Student: The target is a DUF5655 domain-containing protein from Nonomuraea, possibly just one domain of it: MTDLLTDAPELTPADLIRDAIELMRTTWRVRGDFVIGRLTTSYGFCPMGAISAIAGDVFVSGRPTVRVPLVRHTAAWLVSFHRLPRCREEREKNRSIPRLAYMRVAEWTDTFTEAQDDDLYAALEAAATAWQPSTTKVGATANRKRKS

The starting design is a 94-residue minibinder: MSKEFLKLNPEEFRKFLQRELNKDYEEIDKVKDKEEKVKMLLEVADKYEKVINEYFKDRGQERDEELTKRIVRALIIVYASFKIFPDGNIPFLN

Structure prediction before any mutation:
């Protein structure tokens, strides 16, 4: 028993995105909230809600705390890959706020209607497929010659 | 729990999960002691891990069992966050 629990691999941002898609496919994808619970049920997730819940983040006042570094890294990757614009708070403050990457993602995914779930999941999967460990430090092209 | 859920299509299965999970949450809502709520919630997670794994196995669509564990953990984290630990201090995450 304990051996099974101690051998779990570390998740990457790509893994987290793919698991979040599966969570939403197993439950429901929602809009306008990170999680639909209506206080009596915990059911339905937006993509950032699903990402946060899978990674073990917690929710306070209906928002994920975004205290898990993997969640922050995954949100930052999605912002970078899809070139997501500033969220409302960033626009009000007229500056980019790195910790609000998750809000840029949430506002973006809320633009997809319920009929567009498959389009949204494909966009998320594209970001997962494109993710690499740091390209400037590990995967730089100059370092891609035959490693022996 | 009856094995009749194995006959449900995916949309019906999702609705079945919602209904059954809400019933289990209603029972947890009746309990005052937070430690007992957590114990019951972990039992709920174990129950639905088995239900989800069995459903997909019966359909010839076996999934990574670790994925299912992460999915049910995500479900109960949301309940715990809203109903047991509104300050976000959830003991089974630390």

How does it sit?

Tutor: Every structure and binding effect here is a computer prediction, not a measurement. The binder's fourth helix does most of the touching. Its I71, A74, L75, V78 and F82 cover a largely hydrophobic target surface including L23, V35, F45, I54 and F59, while its R70 forms a salt bridge with target D19. The second helix lies against target T26 to W28, T41 and Y43.

Student: The first candidate changes the binder's R to Y at position 63 and L to M at position 93. R63 hydrogen-bonds to target T26, and L93 grazes target G56 and V58. What happens?

Tutor: It scores far below the start, and no reliable pose emerges. Losing the hydrogen bond may matter, but the two mutations can't be separated.

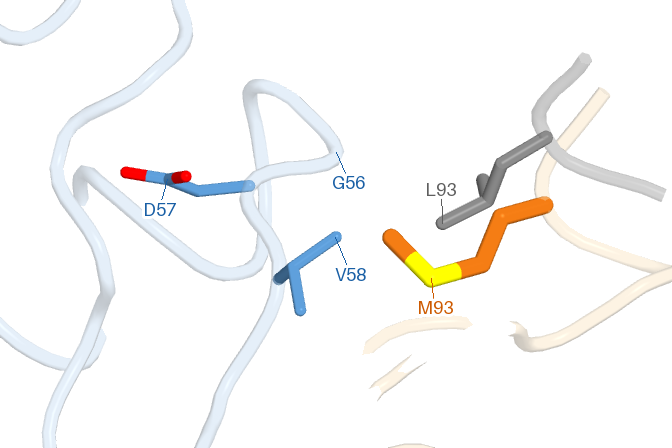
L to M at position 93 near target G56, D57 and V58, with the old side chain gray, the new one orange and target residues blue. Dashes in these pictures mark polar contacts in a single prediction; the text goes by what most predictions agree on, which may be fewer bonds.

Student: What about L to A at position 75 with Y to F at position 79? L75 rests on target F45, and Y79 has no lasting contact.

Tutor: The predicted effect is strongly negative, with no convincing placement of the binder. Alanine might leave a hollow over F45, though the lost tyrosine hydroxyl could also contribute.

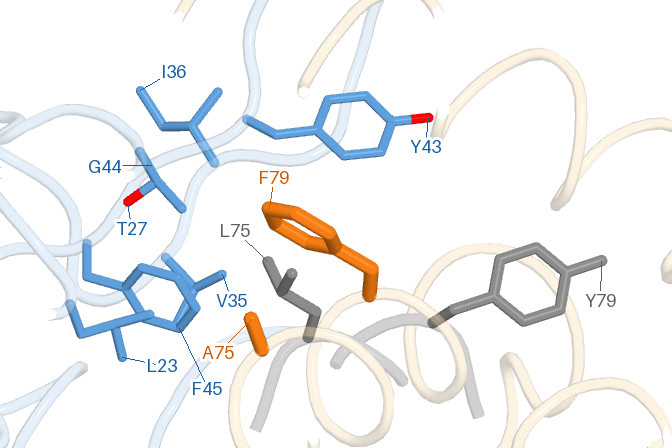
L to A at position 75 and Y to F at position 79, with target residues including L23, Y43 and F45.

Student: L67 lies against target D19 and E22, both acidic. How does L to K at position 67 fare?

Tutor: It scores below the start. Lysine keeps both contacts and adds a salt bridge to E22, but the pose shifts and binder Q18 leaves target Y43. Perhaps an exposed charge pair cannot repay the loss of leucine's packing.

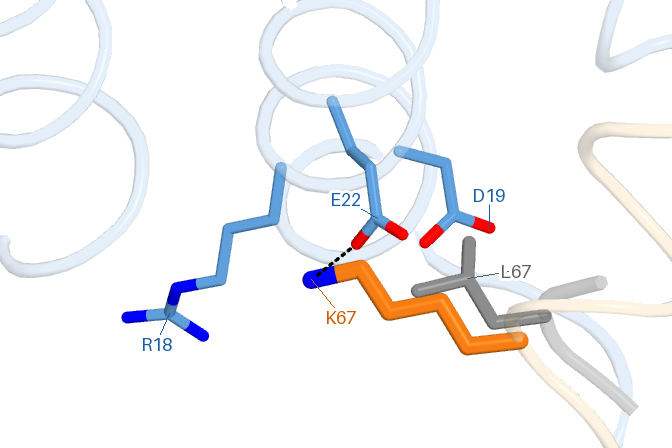
L to K at position 67 beside target R18, D19 and E22.

Student: And Y to I at position 25, in the second helix, where tyrosine makes no consistent target contact?

Tutor: That has a large negative predicted effect. Isoleucine makes none either, yet the binder moves, its R14 slipping off target T26 and T27. Branching next to the backbone may suit this helix poorly.

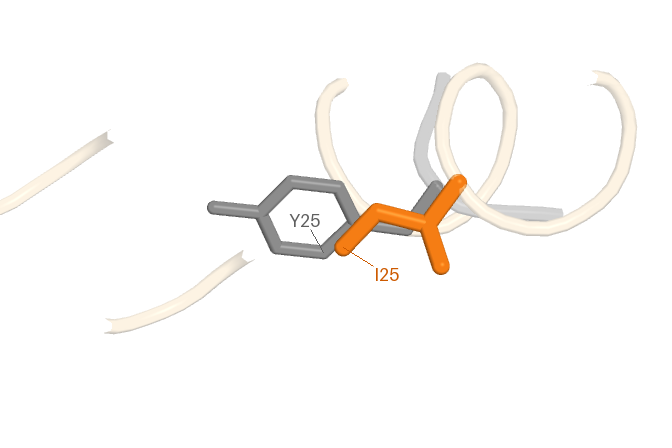
Y to I at position 25, with the old binder laid onto the new pose and no target residue close enough to draw.

Student: Next come Y to F at position 48 and S to N at position 81. Y48 is off the interface, while S81 touches target F59 and hydrogen-bonds to its backbone.

Tutor: This candidate scores above the start and becomes the working design, with both mutations. F48 stays off the target, and N81 keeps serine's contacts. The pose adjusts, bringing binder Y25, L75 and V78 against target T41, L23 and Y43, respectively. Asparagine's longer reach may allow that seating, but the pair alone can't establish it.

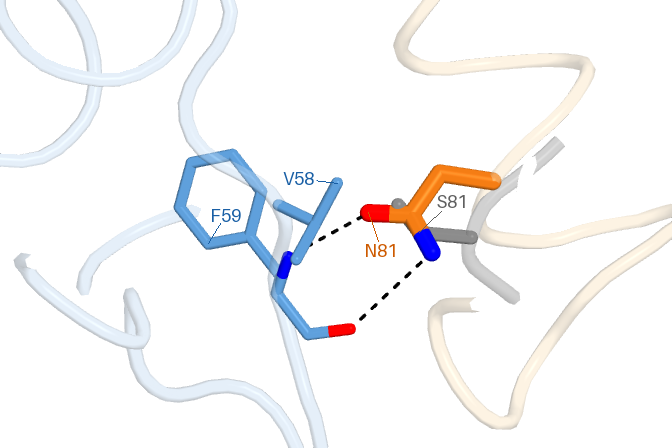
S to N at position 81 beside target V58 and F59.

Student: From there, take Y to W at position 79 and F to H at position 82. Y79 brushes target Y43, and F82 nestles against target V35, Y43 and F59.

Tutor: The result is far below the working design. W79 only skims target L39, and H82 holds no stable contact. A polar ring probably suits that hydrophobic patch poorly, although tryptophan's bulk could share the blame.

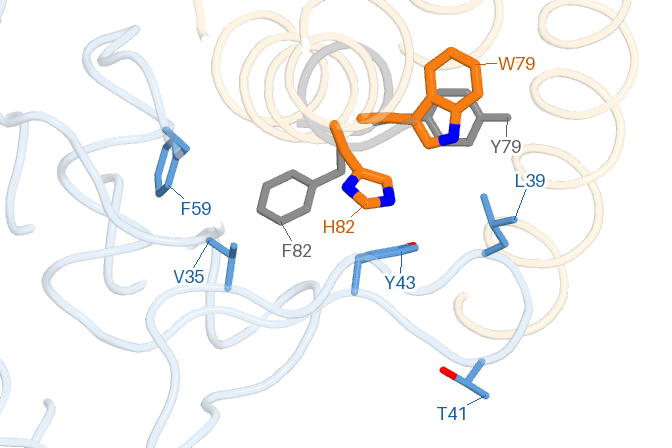
Y to W at position 79 and F to H at position 82, with target V35, L39, Y43 and F59.

Student: Suppose we make N to F at position 22, where asparagine hydrogen-bonds to target T40, and F to D at position 82, on that same patch?

Tutor: The predicted effect is heavily negative. F22 lies on target T40, T41 and Y43, but D82 merely grazes target R38 and L39. Burying a carboxylate is costly, so I suspect position 82, without being able to clear position 22.

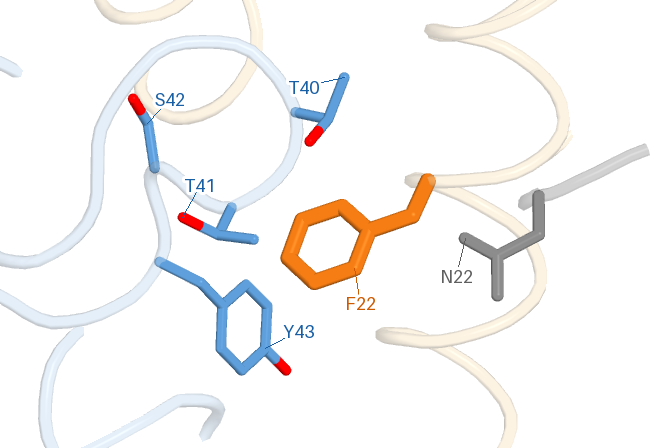
N to F at position 22 beside target T40, T41, S42 and Y43.

Student: How about N to W at position 81 with K to N at position 83? N81 bonds to the target's F59 backbone, and K83 lightly touches target Y43.

Tutor: It scores well below the working design. W81 spreads over target D57, V58 and F59 without the hydrogen bond, and N83 skims target G37 and L39. Binder V78 and F82 both lose target Y43, so the large ring may be displacing the helix.

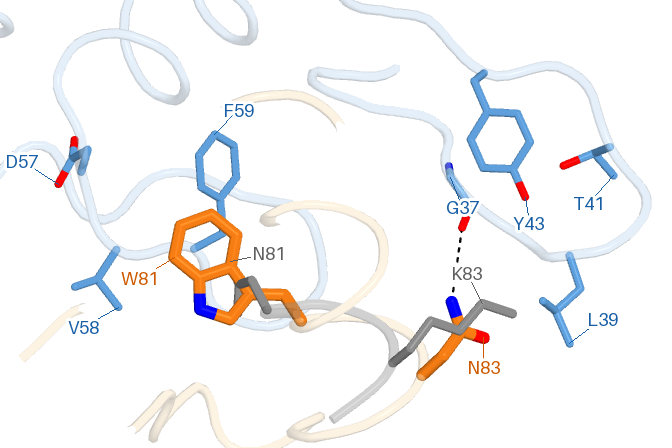
N to W at position 81 and K to N at position 83, with target residues including L39, D57, V58 and F59.

Student: D87 sits in a binder loop, just reaching target V60. What does D to I at position 87 do?

Tutor: Its predicted effect is large and negative. Isoleucine only brushes target V58, and in the shifted pose binder F82 loses target Y43. Aspartate may help shape the loop, which its slight target contact wouldn't reveal.

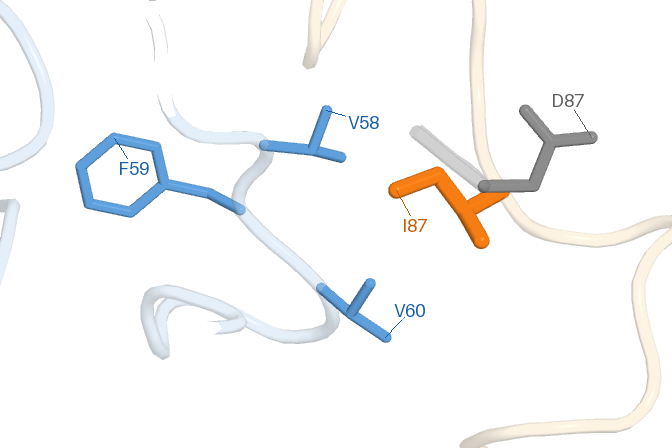
D to I at position 87 near target V58, F59 and V60.

Student: Now E to L at position 49, in the third helix, and Q to M at position 61, in a loop. Neither old residue regularly meets the target.

Tutor: The predicted effect is positive, and both join the working design. L49 packs against target L4, while M61 stays clear and binder I71 loses target L23. Leucine meeting leucine is a plausible source of the gain, though it isn't isolated.

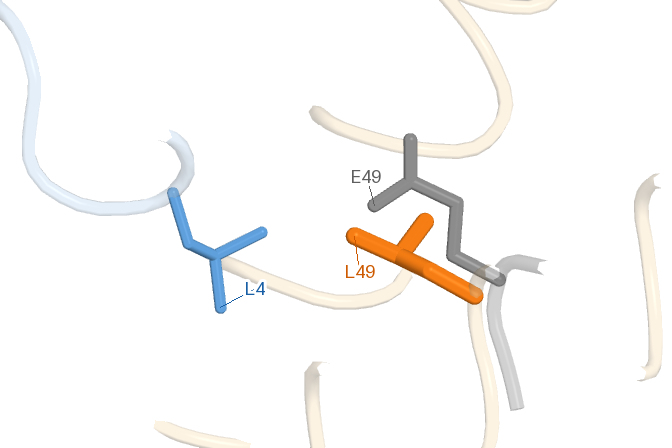
E to L at position 49 beside target L4.

Student: Then K to Y at position 39 and K to G at position 83? Binder K39 has no persistent contact, and K83 skims target Y43.

Tutor: This one scores far below the working design and yields no trustworthy pose. Such sparse contacts don't explain it. Glycine might loosen the fourth helix, or tyrosine might disturb the third.

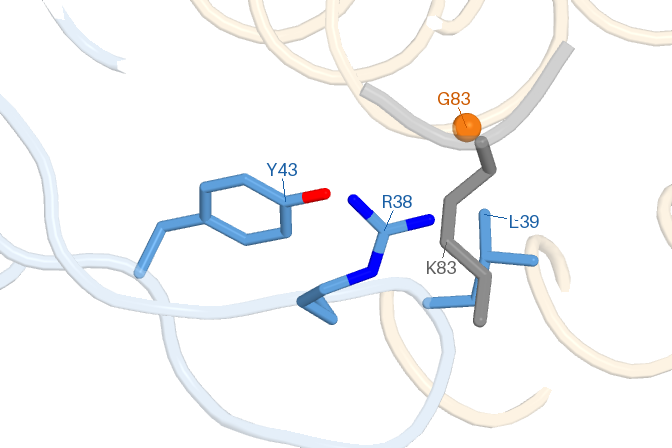
K to G at position 83 near target R38, L39 and Y43.

Student: Consider N to Y at position 22 with R to N at position 63. N22 now rests on target T41, and R63 no longer holds a contact.

Tutor: It scores about level, so the working design stays. Y22 also rests on T41, and N63 is free of the target. Both positions seem tolerant here, unless their effects cancel.

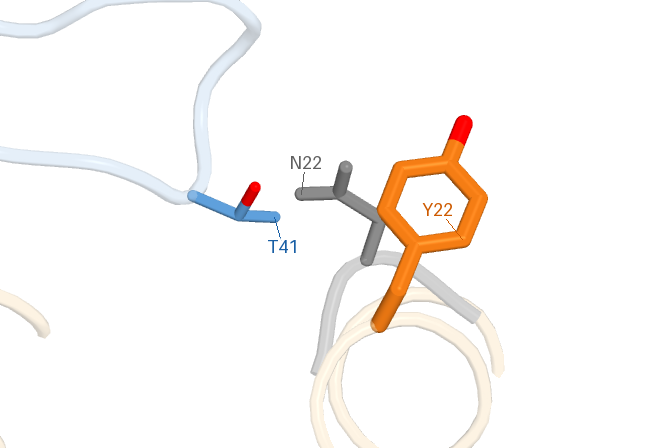
N to Y at position 22 beside target T41.

Student: What if we go back, N to S at position 81, replacing the amide that bonds to the target's F59 backbone?

Tutor: That scores far below the working design. Serine still touches F59 and makes the hydrogen bond, so the contacts don't account for the gap. This mutation does isolate asparagine's value in this design, which may lie in its bonding geometry.

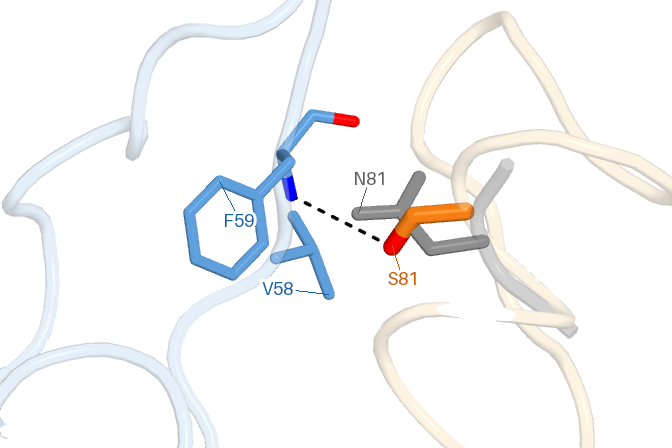
N to S at position 81 beside target V58 and F59.

Student: And Y to F at position 25? The tyrosine currently has no firm target contact.

Tutor: The predicted effect is strongly positive, and F25 is carried forward. It settles on target Y43, while binder N22 gains target S42 and I71 regains target L23. Without a hydroxyl that needs water or a bonding partner, the side chain may tuck in more easily.

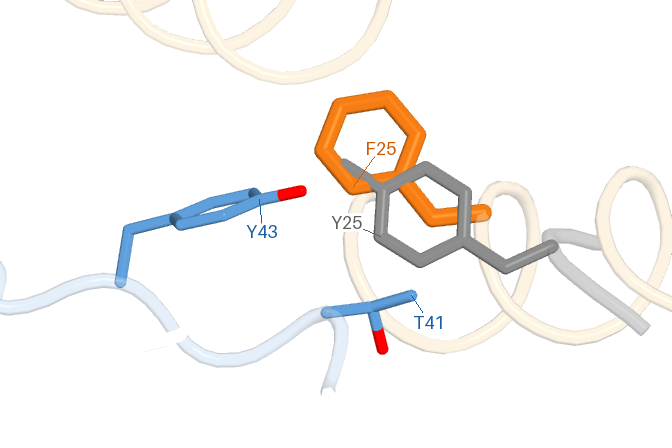
Y to F at position 25 beside target T41 and Y43.

Student: Next is A to V at position 45 with Y to I at position 79. A45 sits against target L4, and Y79 grazes target Y43.

Tutor: It scores far below the new working design, with no dependable pose. Valine could crowd L4, or isoleucine could remove support that the tyrosine ring gives the fold.

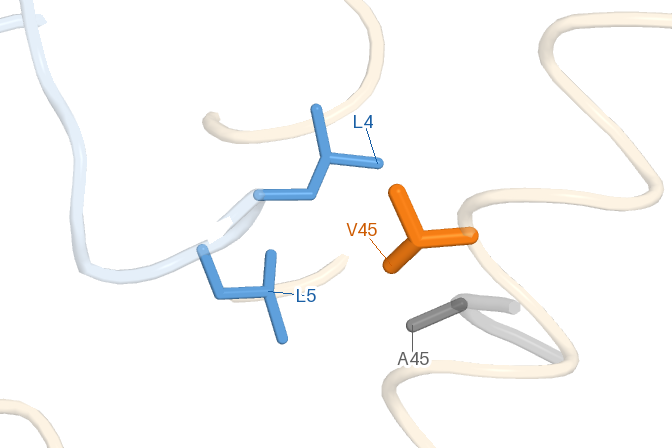
A to V at position 45 near target L4 and L5.

Student: What of D to S at position 29 and R to K at position 70? D29 has no regular contact, while R70 touches target L11 and pairs with target D19.

Tutor: The predicted effect is roughly neutral, and neither is kept. S29 brushes target T40 and T41. K70 preserves the L11 contact and the salt bridge, suggesting either long, positive side chain can serve.

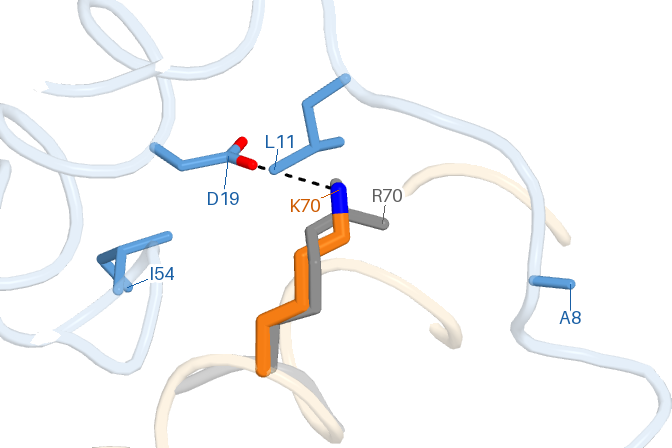
R to K at position 70 among target A8, L11, D19 and I54.

Student: And F to L at position 25, where the ring lies on target Y43?

Tutor: It scores about the same, so phenylalanine stays. Leucine leans on target T41 instead, so a ring seems dispensable. Hydrophobicity alone may not suffice, since isoleucine fares badly, albeit in the starting design.

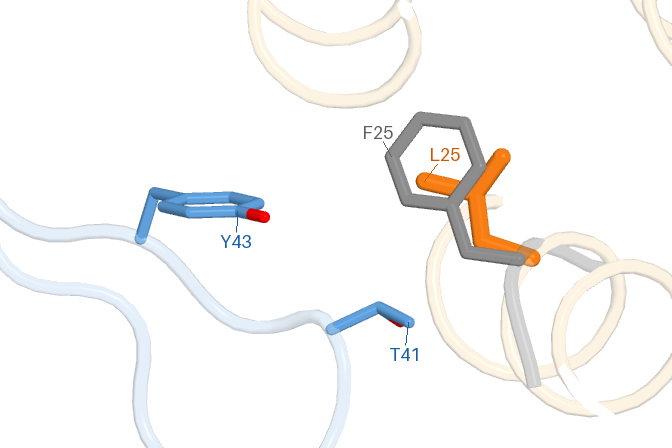
F to L at position 25 beside target T41 and Y43.

Student: Which design is best overall?

Tutor: The one carrying Y to F at positions 25 and 48, E to L at position 49, Q to M at position 61 and S to N at position 81. It scores far above the start, with a confidently predicted interface. Its sequence is: MSKEFLKLNPEEFRKFLQRELNKDFEEIDKVKDKEEKVKMLLEVADKFLKVINEYFKDRGMERDEELTKRIVRALIIVYANFKIFPDGNIPFLN

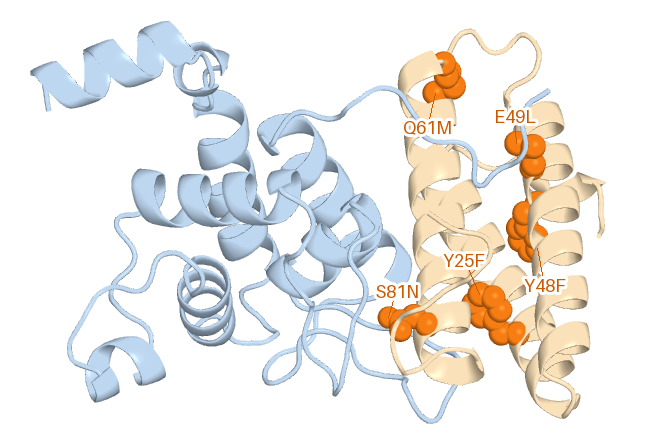
The final complex, with the target pale blue, the binder pale orange and side chains that differ from the start as orange spheres.

Student: So what does this target want from a binder?

Tutor: The predictions favor a hydrophobic helix face, with binder I71, A74, L75, V78 and F82 covering target L23, V35, Y43, F45, I54 and F59. At its edges, they favor asparagine at binder position 81 for the target's F59 backbone, arginine or lysine at 70 for target D19, and leucine over lysine at 67. Binder position 25 does best with phenylalanine or leucine, near target T41 and Y43. Alanine at 45 and leucine at 49 appear to suit the target's D3 and L4.

They disfavor serine at binder position 81 and isoleucine at 25 or 87. On weaker evidence, from paired mutations, they also argue against shrinking L75, replacing Y79 or K83, putting tryptophan at 81, or placing a polar or charged side chain at 82.